# Editing a nanobody against a Nif11 domain-containing protein

The site on this Nif11 domain-containing protein from Bacteroidia poses a problem of mixed chemistry. Its helices present a tyrosine and several leucines among acidic, basic and amide side chains, and an adjoining loop offers further polar groups. A binder has to cover the nonpolar surface while replacing the hydrogen bonds that the polar groups would otherwise make with water.

Target sequence: MSIGNAIRFMNNADRDSSFRKSLYKINGIEEFQKFQNSEDLEFSNDEFEEAFNHLHSECQFAEQADTLFNLKHLFELIICDTK

Starting nanobody: QVQLQESGGGLVQPGSSLRLSCAASGFTFDDYIMAWVRQAPGKGPEWVSSIASSGRLKWYATSVKGRFSISRDNPSKTLYLQMNSLRPEDSAVYYCARYSLESSSGGFDYRGQGTQVTVSS

A model of the two together, with the target as the first chain:
């Protein structure tokens, strides 16, 4: 687990369409954790929030921020499993 | 060419049920989170519900949770919204939308023409 893993997760989601499609298939927190482990991208919720704040503070353009906010919302939905 | 076509709307009384459908074409439906968004006259769009690409994980706005049920049939490339216990405040045009992390605010990059739902006594 690390903030560095959370930063890499966010960068992958921004840059890699195959990575994004893998996220769209996740059906809850257990599947998400297995996905993180297989990609060597484990991080805590606090590390995610720190990575988000760091990357957001570096955005120069609105579309960079849009992807980060969309990713934050999707992550929050996945970890708040309501099935 | 991405196409989304909604159907199943109508004029109904409070407490009624309706089932909306959305036919998708021009993209790999099975790869995308899909959603329903609604818009009442003179108001901004309101997110209603989303469903993961496999159809197993589902999300609902607080205003519809327990009354609405989203589902999808990936072989037929069709998204559904079962609306039960309809209220006058549910009156809106309902849009089928495709989710994309790259999209501007709200995360939806394509939507259909919409289907009108009117709940009135």
């Amino acid at each position: 687990m690390s903030i560095g893993n959370a930063i890499r997760f966010m960068n992958n989601a921004d840059r890699d369409s195959s990575f994004r499609k893998s996220l769209y298939k996740i059906n809850g927190i257990e599947e998400f954790q297995k996905f993180q482990n297989s990609e060597d991208l484990e991080f805590s919720n606090d590390e995610f929030e720190e990575a988000f704040n760091h990357l957001h503070s570096e955005c120069q353009f609105a579309e960079q921020a849009d992807t980060l906010f969309n990713l934050k919302h999707l992550f929050e939905l996945i970890i708040c499993d309501t099935k | 060419q991405v196409q989304l076509q909604e159907s199943g709307g109508g004029l109904v009384q409070p407490g009624s049920s309706l089932r909306l459908s959305c036919a998708a074409s021009g993209f790999t439906f099975d790869d995308y989170i899909m959603a329903w968004v609604r818009q009442a006259p003179g108001k901004g769009p309101e997110w209603v519900s989303s469903i993961a690409s496999s159809g197993r994980l589902k999300w609902y706005a607080t205003s519809v949770k327990g009354r609405f049920s989203i589902s999808r049939d990936n072989p037929s490339k069709t998204l559904y919204l079962q609306m039960n216990s309809l209220r006058p405040e549910d009156s809106a045009v309902y849009y089928c939308a495709r989710y994309s992390l790259e999209s501007s605010s709200g995360g939806f990059d394509y939507r259909g023409q919409g289907t009108q739902v009117t709940v009135s006594s």

Every structure and binding outcome here comes from computation, with no experimental measurement behind it. Residues are numbered sequentially along each chain, not by an antibody scheme. Each step edits the nanobody's binding loops (CDR1, CDR2 or CDR3) and is compared with the parent sequence, the best design up to that point.

## Step 1: histidine in place of Ser54, aspartate in place of Leu57, alanine in place of Gly106

The modelled interaction gets far weaker, and all three edits are dropped. In the parent sequence, Ser54 and Leu57 of CDR2 both engage target Asn27, while Gly106 of CDR3 grazes target Asn70. The variant cannot be placed reliably. Disruption around Asn27 is plausible, but no single edit can be blamed.

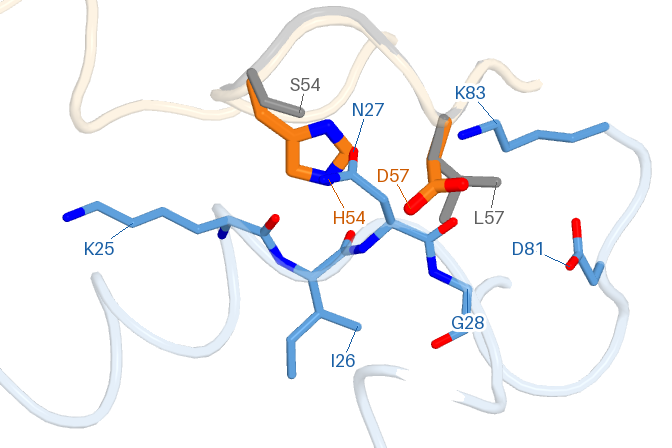
Histidine in place of Ser54 and aspartate in place of Leu57, overlaid on the parent pose, with old side chains gray, new ones orange and target residues, including Ile26, Asn27 and Asp81, blue. Here and below, any dashes link polar atoms that lie close in one sampled model; the discussion ignores those that don't recur across predictions.

## Step 2: tyrosine in place of Ser100

Tyrosine here is predicted to impair binding and is not kept. Ser100 of CDR3 makes only marginal contact with target Tyr24 and Asn70, and the variant has no dependable bound structure. There may be too little room for a ring without rearranging the loop.

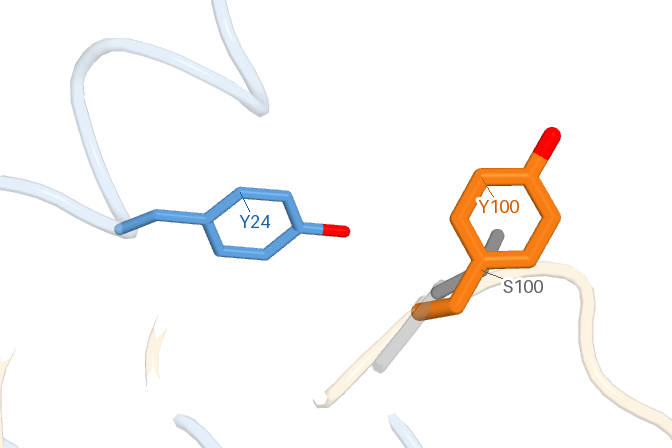
Tyrosine in place of Ser100, beside target Tyr24.

## Step 3: aspartate in place of Leu101, tyrosine in place of Ser105

This CDR3 pair comes out far behind in the prediction and is discarded. Leu101 nestles among target Arg20, Tyr24, Asn70, Leu71 and Leu74, whereas Ser105 has no consistent partner. The model finds no convincing placement for the variant. Burying a carboxylate in that largely nonpolar space is the likely cost, although the tyrosine may contribute.

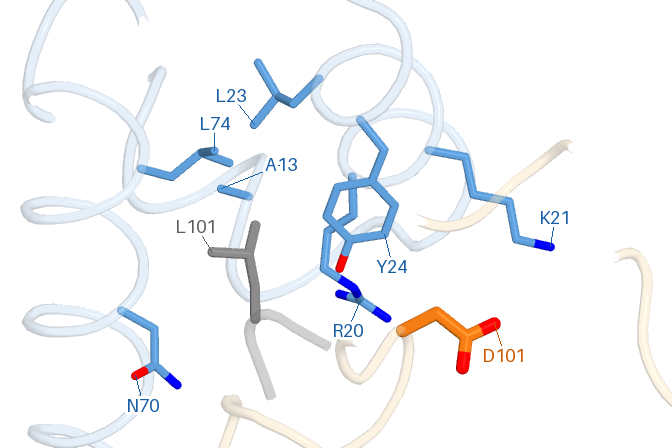
Aspartate in place of Leu101, overlaid on the parent pose among target Arg20, Tyr24, Asn70 and Leu74.

## Step 4: lysine in place of Leu57

Lysine is predicted to be harmless but brings no gain, so the parent sequence stands. Like leucine, it rests against target Asn27 and hydrogen-bonds to it through the binder's backbone. Its long hydrocarbon stem can probably stand in for leucine at this CDR2 position.

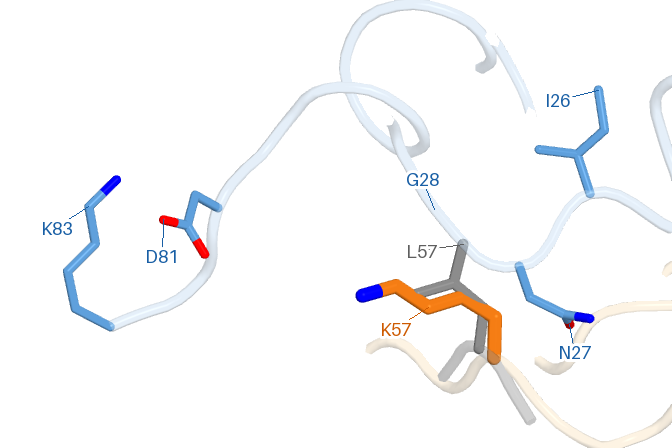
Lysine in place of Leu57, with target Asn27, Gly28 and Asp81.

## Step 5: glycine in place of Ser54

Predicted binding is about unchanged with glycine, and serine stays. The hydrogen bond from this CDR2 position to target Asn27 disappears, and binder Ser53 loses its packing against target Tyr24. The Ser54 hydroxyl therefore seems dispensable, perhaps because water serves Asn27 about as well.

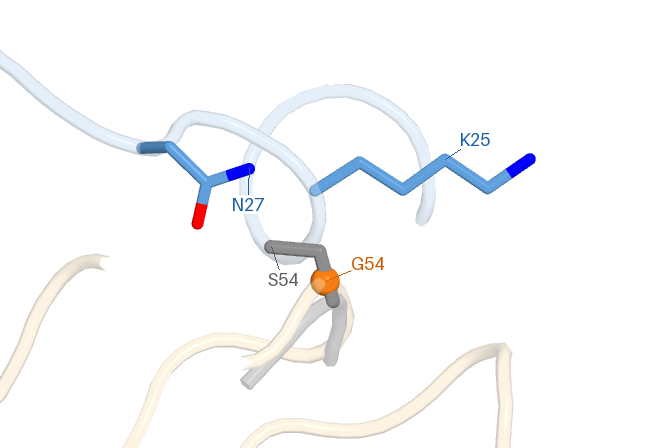
Glycine in place of Ser54, near target Lys25 and Asn27.

## Step 6: glutamine in place of Glu102

With glutamine the modelled interaction gets stronger, and the variant becomes the parent sequence. Glu102 of CDR3 lies against target Arg20 and forms a salt bridge with it. Glutamine keeps the packing, hydrogen-bonds to Arg20 and adds a bond to the backbone of target Asp14. The likely advantage is that an amide can donate a hydrogen bond, as a carboxylate cannot, and brings no negative charge toward Asp14.

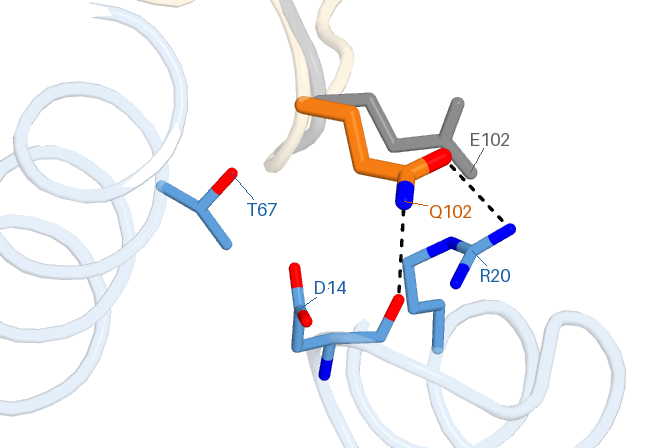
Glutamine in place of Glu102, with target Asp14, Arg20 and Thr67.

## Step 7: glutamate in place of Ser103

This edit is predicted to be harmful and is set aside. With either side chain, the CDR3 backbone here hydrogen-bonds to target Asn70, so the contacts leave the loss unexplained.

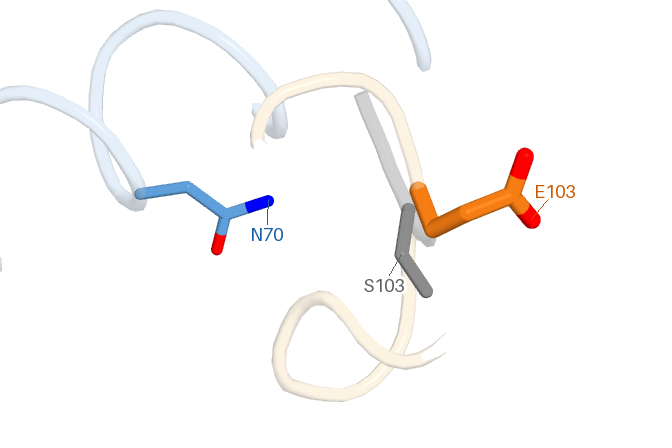
Glutamate in place of Ser103, beside target Asn70.

## Step 8: histidine in place of Gln102

Histidine comes out about level in the prediction, so glutamine remains. The ring keeps the bond to the target's Asp14 backbone, adds one to that side chain, and lies against target Arg20 and Thr67, but the hydrogen bond to Arg20 goes. Binder Leu101 meanwhile trades packing with target Tyr24 and Leu74 for Ala13 and Thr67. The tie suggests that a donor reaching Asp14 is the useful shared feature.

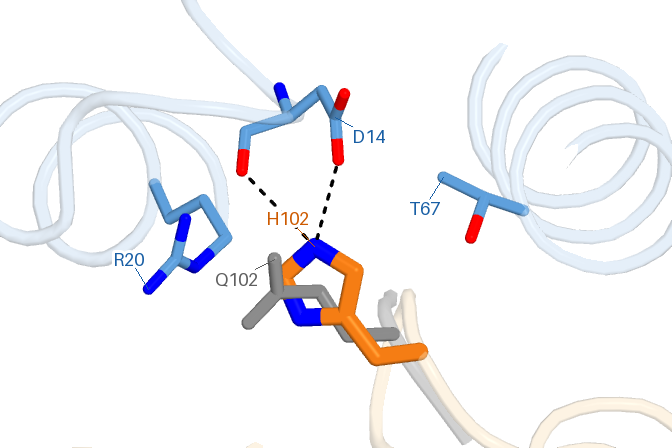
Histidine in place of Gln102, with target Asp14, Arg20 and Thr67.

## Step 9: phenylalanine in place of Tyr99, glutamate in place of Gln102, leucine in place of Ser103

Together these CDR3 edits weaken the modelled interaction, and none is retained. Phe99 loses tyrosine's hydrogen bond to the target's Asn70 backbone but sits against target Tyr24, Asn70 and Leu74. Leu103 preserves its own backbone bond to Asn70. Glu102 regains the salt bridge with target Arg20 and gives up the Asp14 bond. That reverses step 6, making glutamate the leading suspect, though it is not isolated here.

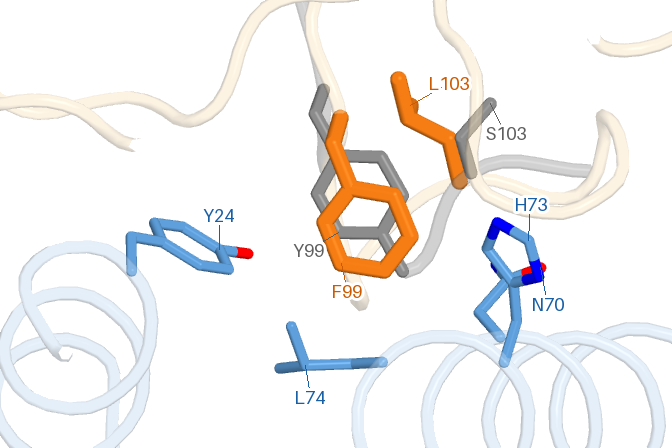
Phenylalanine in place of Tyr99 and leucine in place of Ser103, with target Tyr24, Asn70 and Leu74.

## Step 10: arginine in place of Ser104

Arginine makes no clear difference to predicted binding and is not adopted. Where serine only brushes target Asp66, arginine reaches from CDR3 to lie against it and form a salt bridge. The cost of desolvating the charges and ordering a flexible side chain may cancel the attraction.

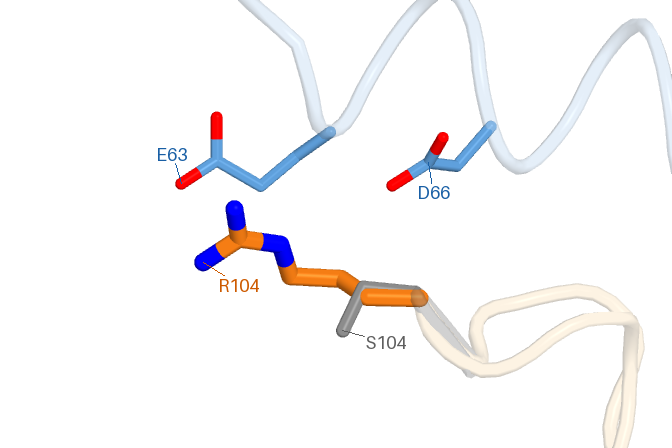
Arginine in place of Ser104, near target Glu63 and Asp66.

## Step 11: tryptophan in place of Ser53, valine in place of Ser100

The prediction puts this pair behind the parent sequence, which stays. Ser53 of CDR2 holds target Tyr24 through packing and hydrogen bonds, including one between the two backbones. Tryptophan engages target Lys25 instead. Binder Asp31 also switches from target Lys21 to Lys25, and binder Tyr99 shifts its packing from target Tyr24 to Asn70. Val100, like serine, hardly meets the target. The bulky indole may push the loops off Tyr24, but an effect of valine cannot be excluded.

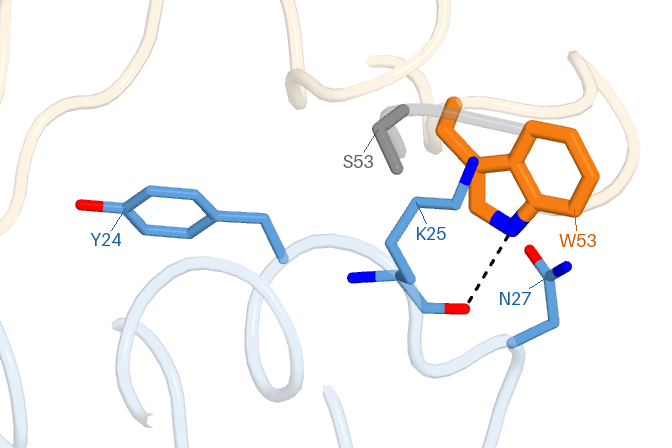
Tryptophan in place of Ser53, with target Tyr24, Lys25 and Asn27.

## Step 12: asparagine in place of Ala52, phenylalanine in place of Tyr99, alanine in place of Ser103

The combination is predicted to improve binding, and all three edits enter the parent sequence. Ala52 of CDR2 scarcely reaches the target, whereas asparagine hydrogen-bonds to target Asn27 and the backbone of target Ile26. Phe99 stays on target Tyr24 and exchanges its bond to Asn70 for nonpolar contact with Leu74. Ala103 keeps the backbone bond to target Asn70. An amide suited to the polar loop and a ring suited to leucine could both help, and their shares cannot be separated.

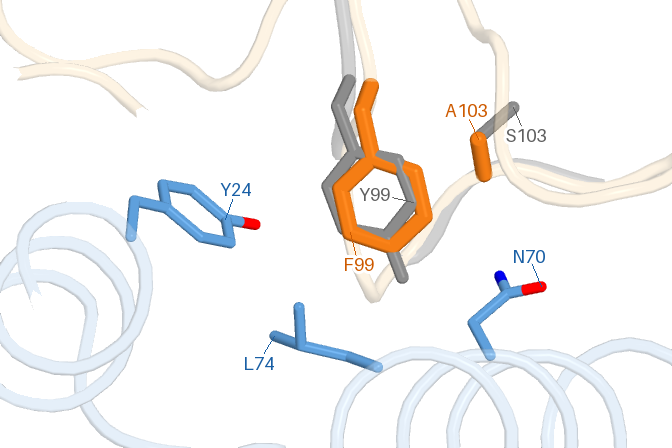
Phenylalanine in place of Tyr99 and alanine in place of Ser103, with target Tyr24, Asn70 and Leu74.

## Step 13: alanine in place of Ser53, valine in place of Leu101

These two edits come out ahead in the prediction and are carried forward. Ala53 loses serine's side-chain hydrogen bond, keeps the packing and backbone pairing with target Tyr24, and now also meets target Lys25. Val101 still fits against target Arg20, Tyr24 and Leu71, with its backbone bonded to Tyr24 and Asn70. It gives up packing with target Asn70 and Leu74 and a backbone bond to Thr67.

Nearby, binder Phe99 gains contact with target Asn70, while binder Ile33 loses target Leu74. Smaller side chains may let the loops settle more comfortably, but neither edit is tested alone.

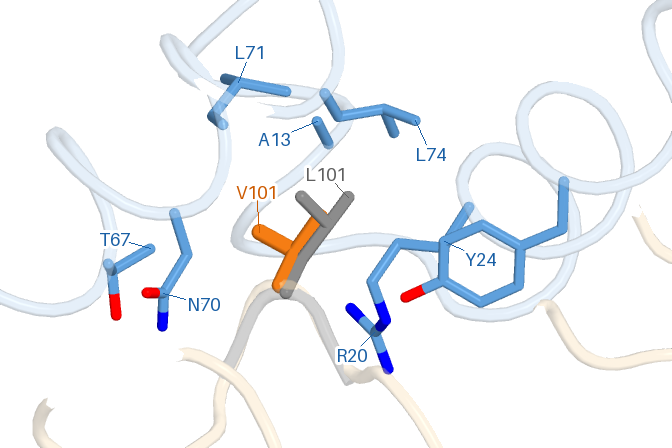
Valine in place of Leu101, among target Arg20, Tyr24, Asn70, Leu71 and Leu74.

## Step 14: glutamate in place of Gln102

Restoring glutamate makes the modelled interaction weaker, so glutamine stays. The salt bridge to target Arg20 returns, and the bond to the target's Asp14 backbone is lost. This single edit agrees with steps 6 and 8, supporting the inference that a donor suits this spot better than a negative charge.

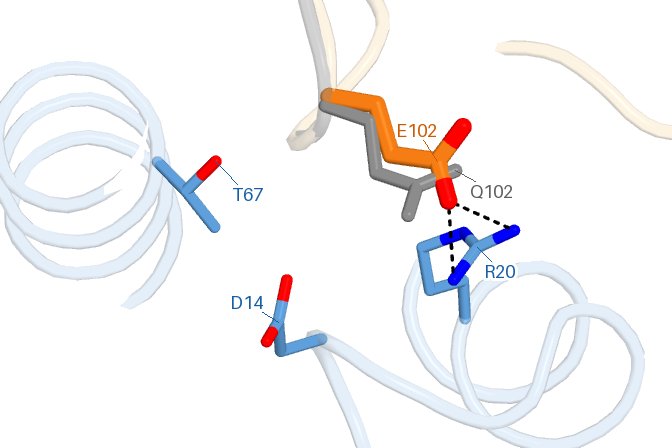
Glutamate in place of Gln102, with target Asp14, Arg20 and Thr67.

## Step 15: asparagine in place of Tyr32, proline in place of Arg56, glycine in place of Ser105

This set is predicted to impair binding severely and is dropped. Asn32 of CDR1 loses the tyrosine's contact with target Tyr24, and Gly105 loses the backbone bond that serine now makes to target Asp66. Pro56 still leans on target Asn27. Binder Ser54 and Leu57 gain contacts with target Lys25 and Gly28, respectively, but binder Val101 comes off target Arg20. Lost aromatic packing and altered loop flexibility are both plausible causes.

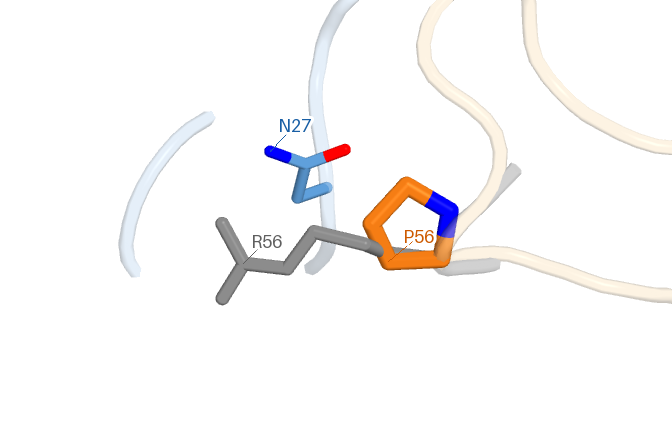
Proline in place of Arg56, beside target Asn27.

## Step 16: serine in place of Arg56, threonine in place of Gly107

The pair is predicted to be harmful, leaving the parent sequence unchanged. Ser56 replaces arginine's packing against target Asn27 with a hydrogen bond. In CDR3, Thr107 presses against target Asn70 and His73 but loses glycine's backbone bond to Asn70, which binder Gly106 picks up. A branched side chain may displace this stretch of loop, though losing arginine could also matter.

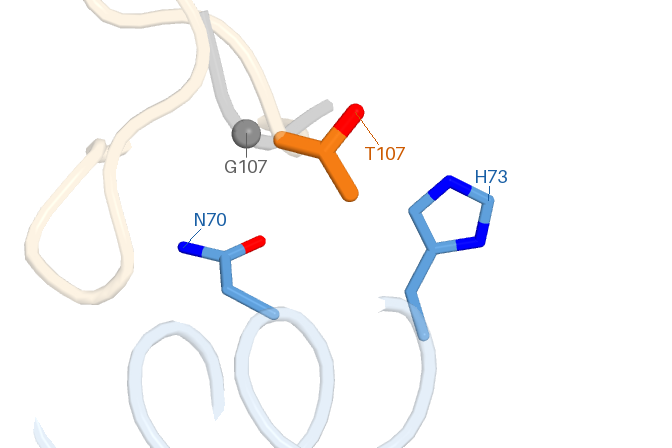
Threonine in place of Gly107, with target Asn70 and His73.

## The resulting nanobody

The best design is the one from step 13. It carries asparagine in place of Ala52, alanine in place of Ser53, phenylalanine in place of Tyr99, valine in place of Leu101, glutamine in place of Glu102 and alanine in place of Ser103. It comes out far ahead of the starting nanobody in the prediction, with moderate confidence in the modelled interface.

Final sequence: QVQLQESGGGLVQPGSSLRLSCAASGFTFDDYIMAWVRQAPGKGPEWVSSINASGRLKWYATSVKGRFSISRDNPSKTLYLQMNSLRPEDSAVYYCARFSVQASSGGFDYRGQGTQVTVSS

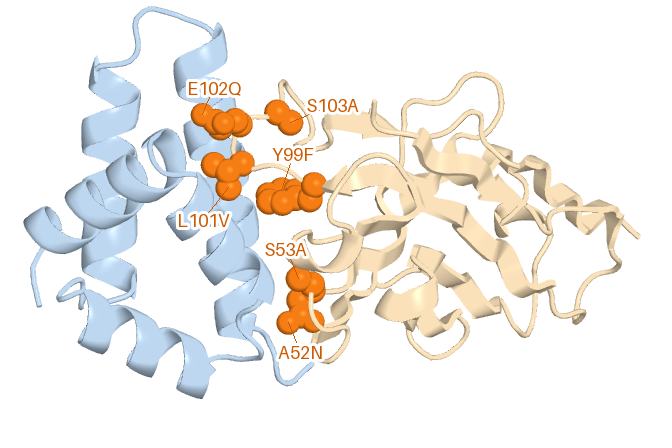
The final complex, with the target pale blue, the nanobody pale orange and side chains that differ from the start as orange spheres.

## What this target wants from a binder

The predictions favor surrounding target Tyr24 with aromatic and aliphatic side chains: binder Tyr32, Ile33, Ala53, Phe99 and Val101. Position 53 appears to suit a small residue that preserves the backbone pairing, and position 101 a compact hydrophobic one that also reaches target Leu71.

Around that core, they favor neutral hydrogen-bonding groups. The clearest case is binder position 102, where glutamine or histidine reaches the backbone of target Asp14. Binder Asn52 plays a similar part at target Ile26 and Asn27, although its support, like that for Ala53, Phe99 and Val101, comes only from combined edits. Target Asn70 is held largely by the CDR3 backbone, with small residues at 103 and 107.

The predictions argue against glutamate at binder positions 102 and 103, and against tyrosine at 100. Combined edits cast less certain doubt on aspartate at 57 or 101, bulk at 53 or 107, and removal of the Tyr32 ring. A salt bridge alone is no reason to expect tighter binding: the one to target Asp66 brings no predicted gain, and the one to target Arg20 does less well than glutamine's hydrogen bonds.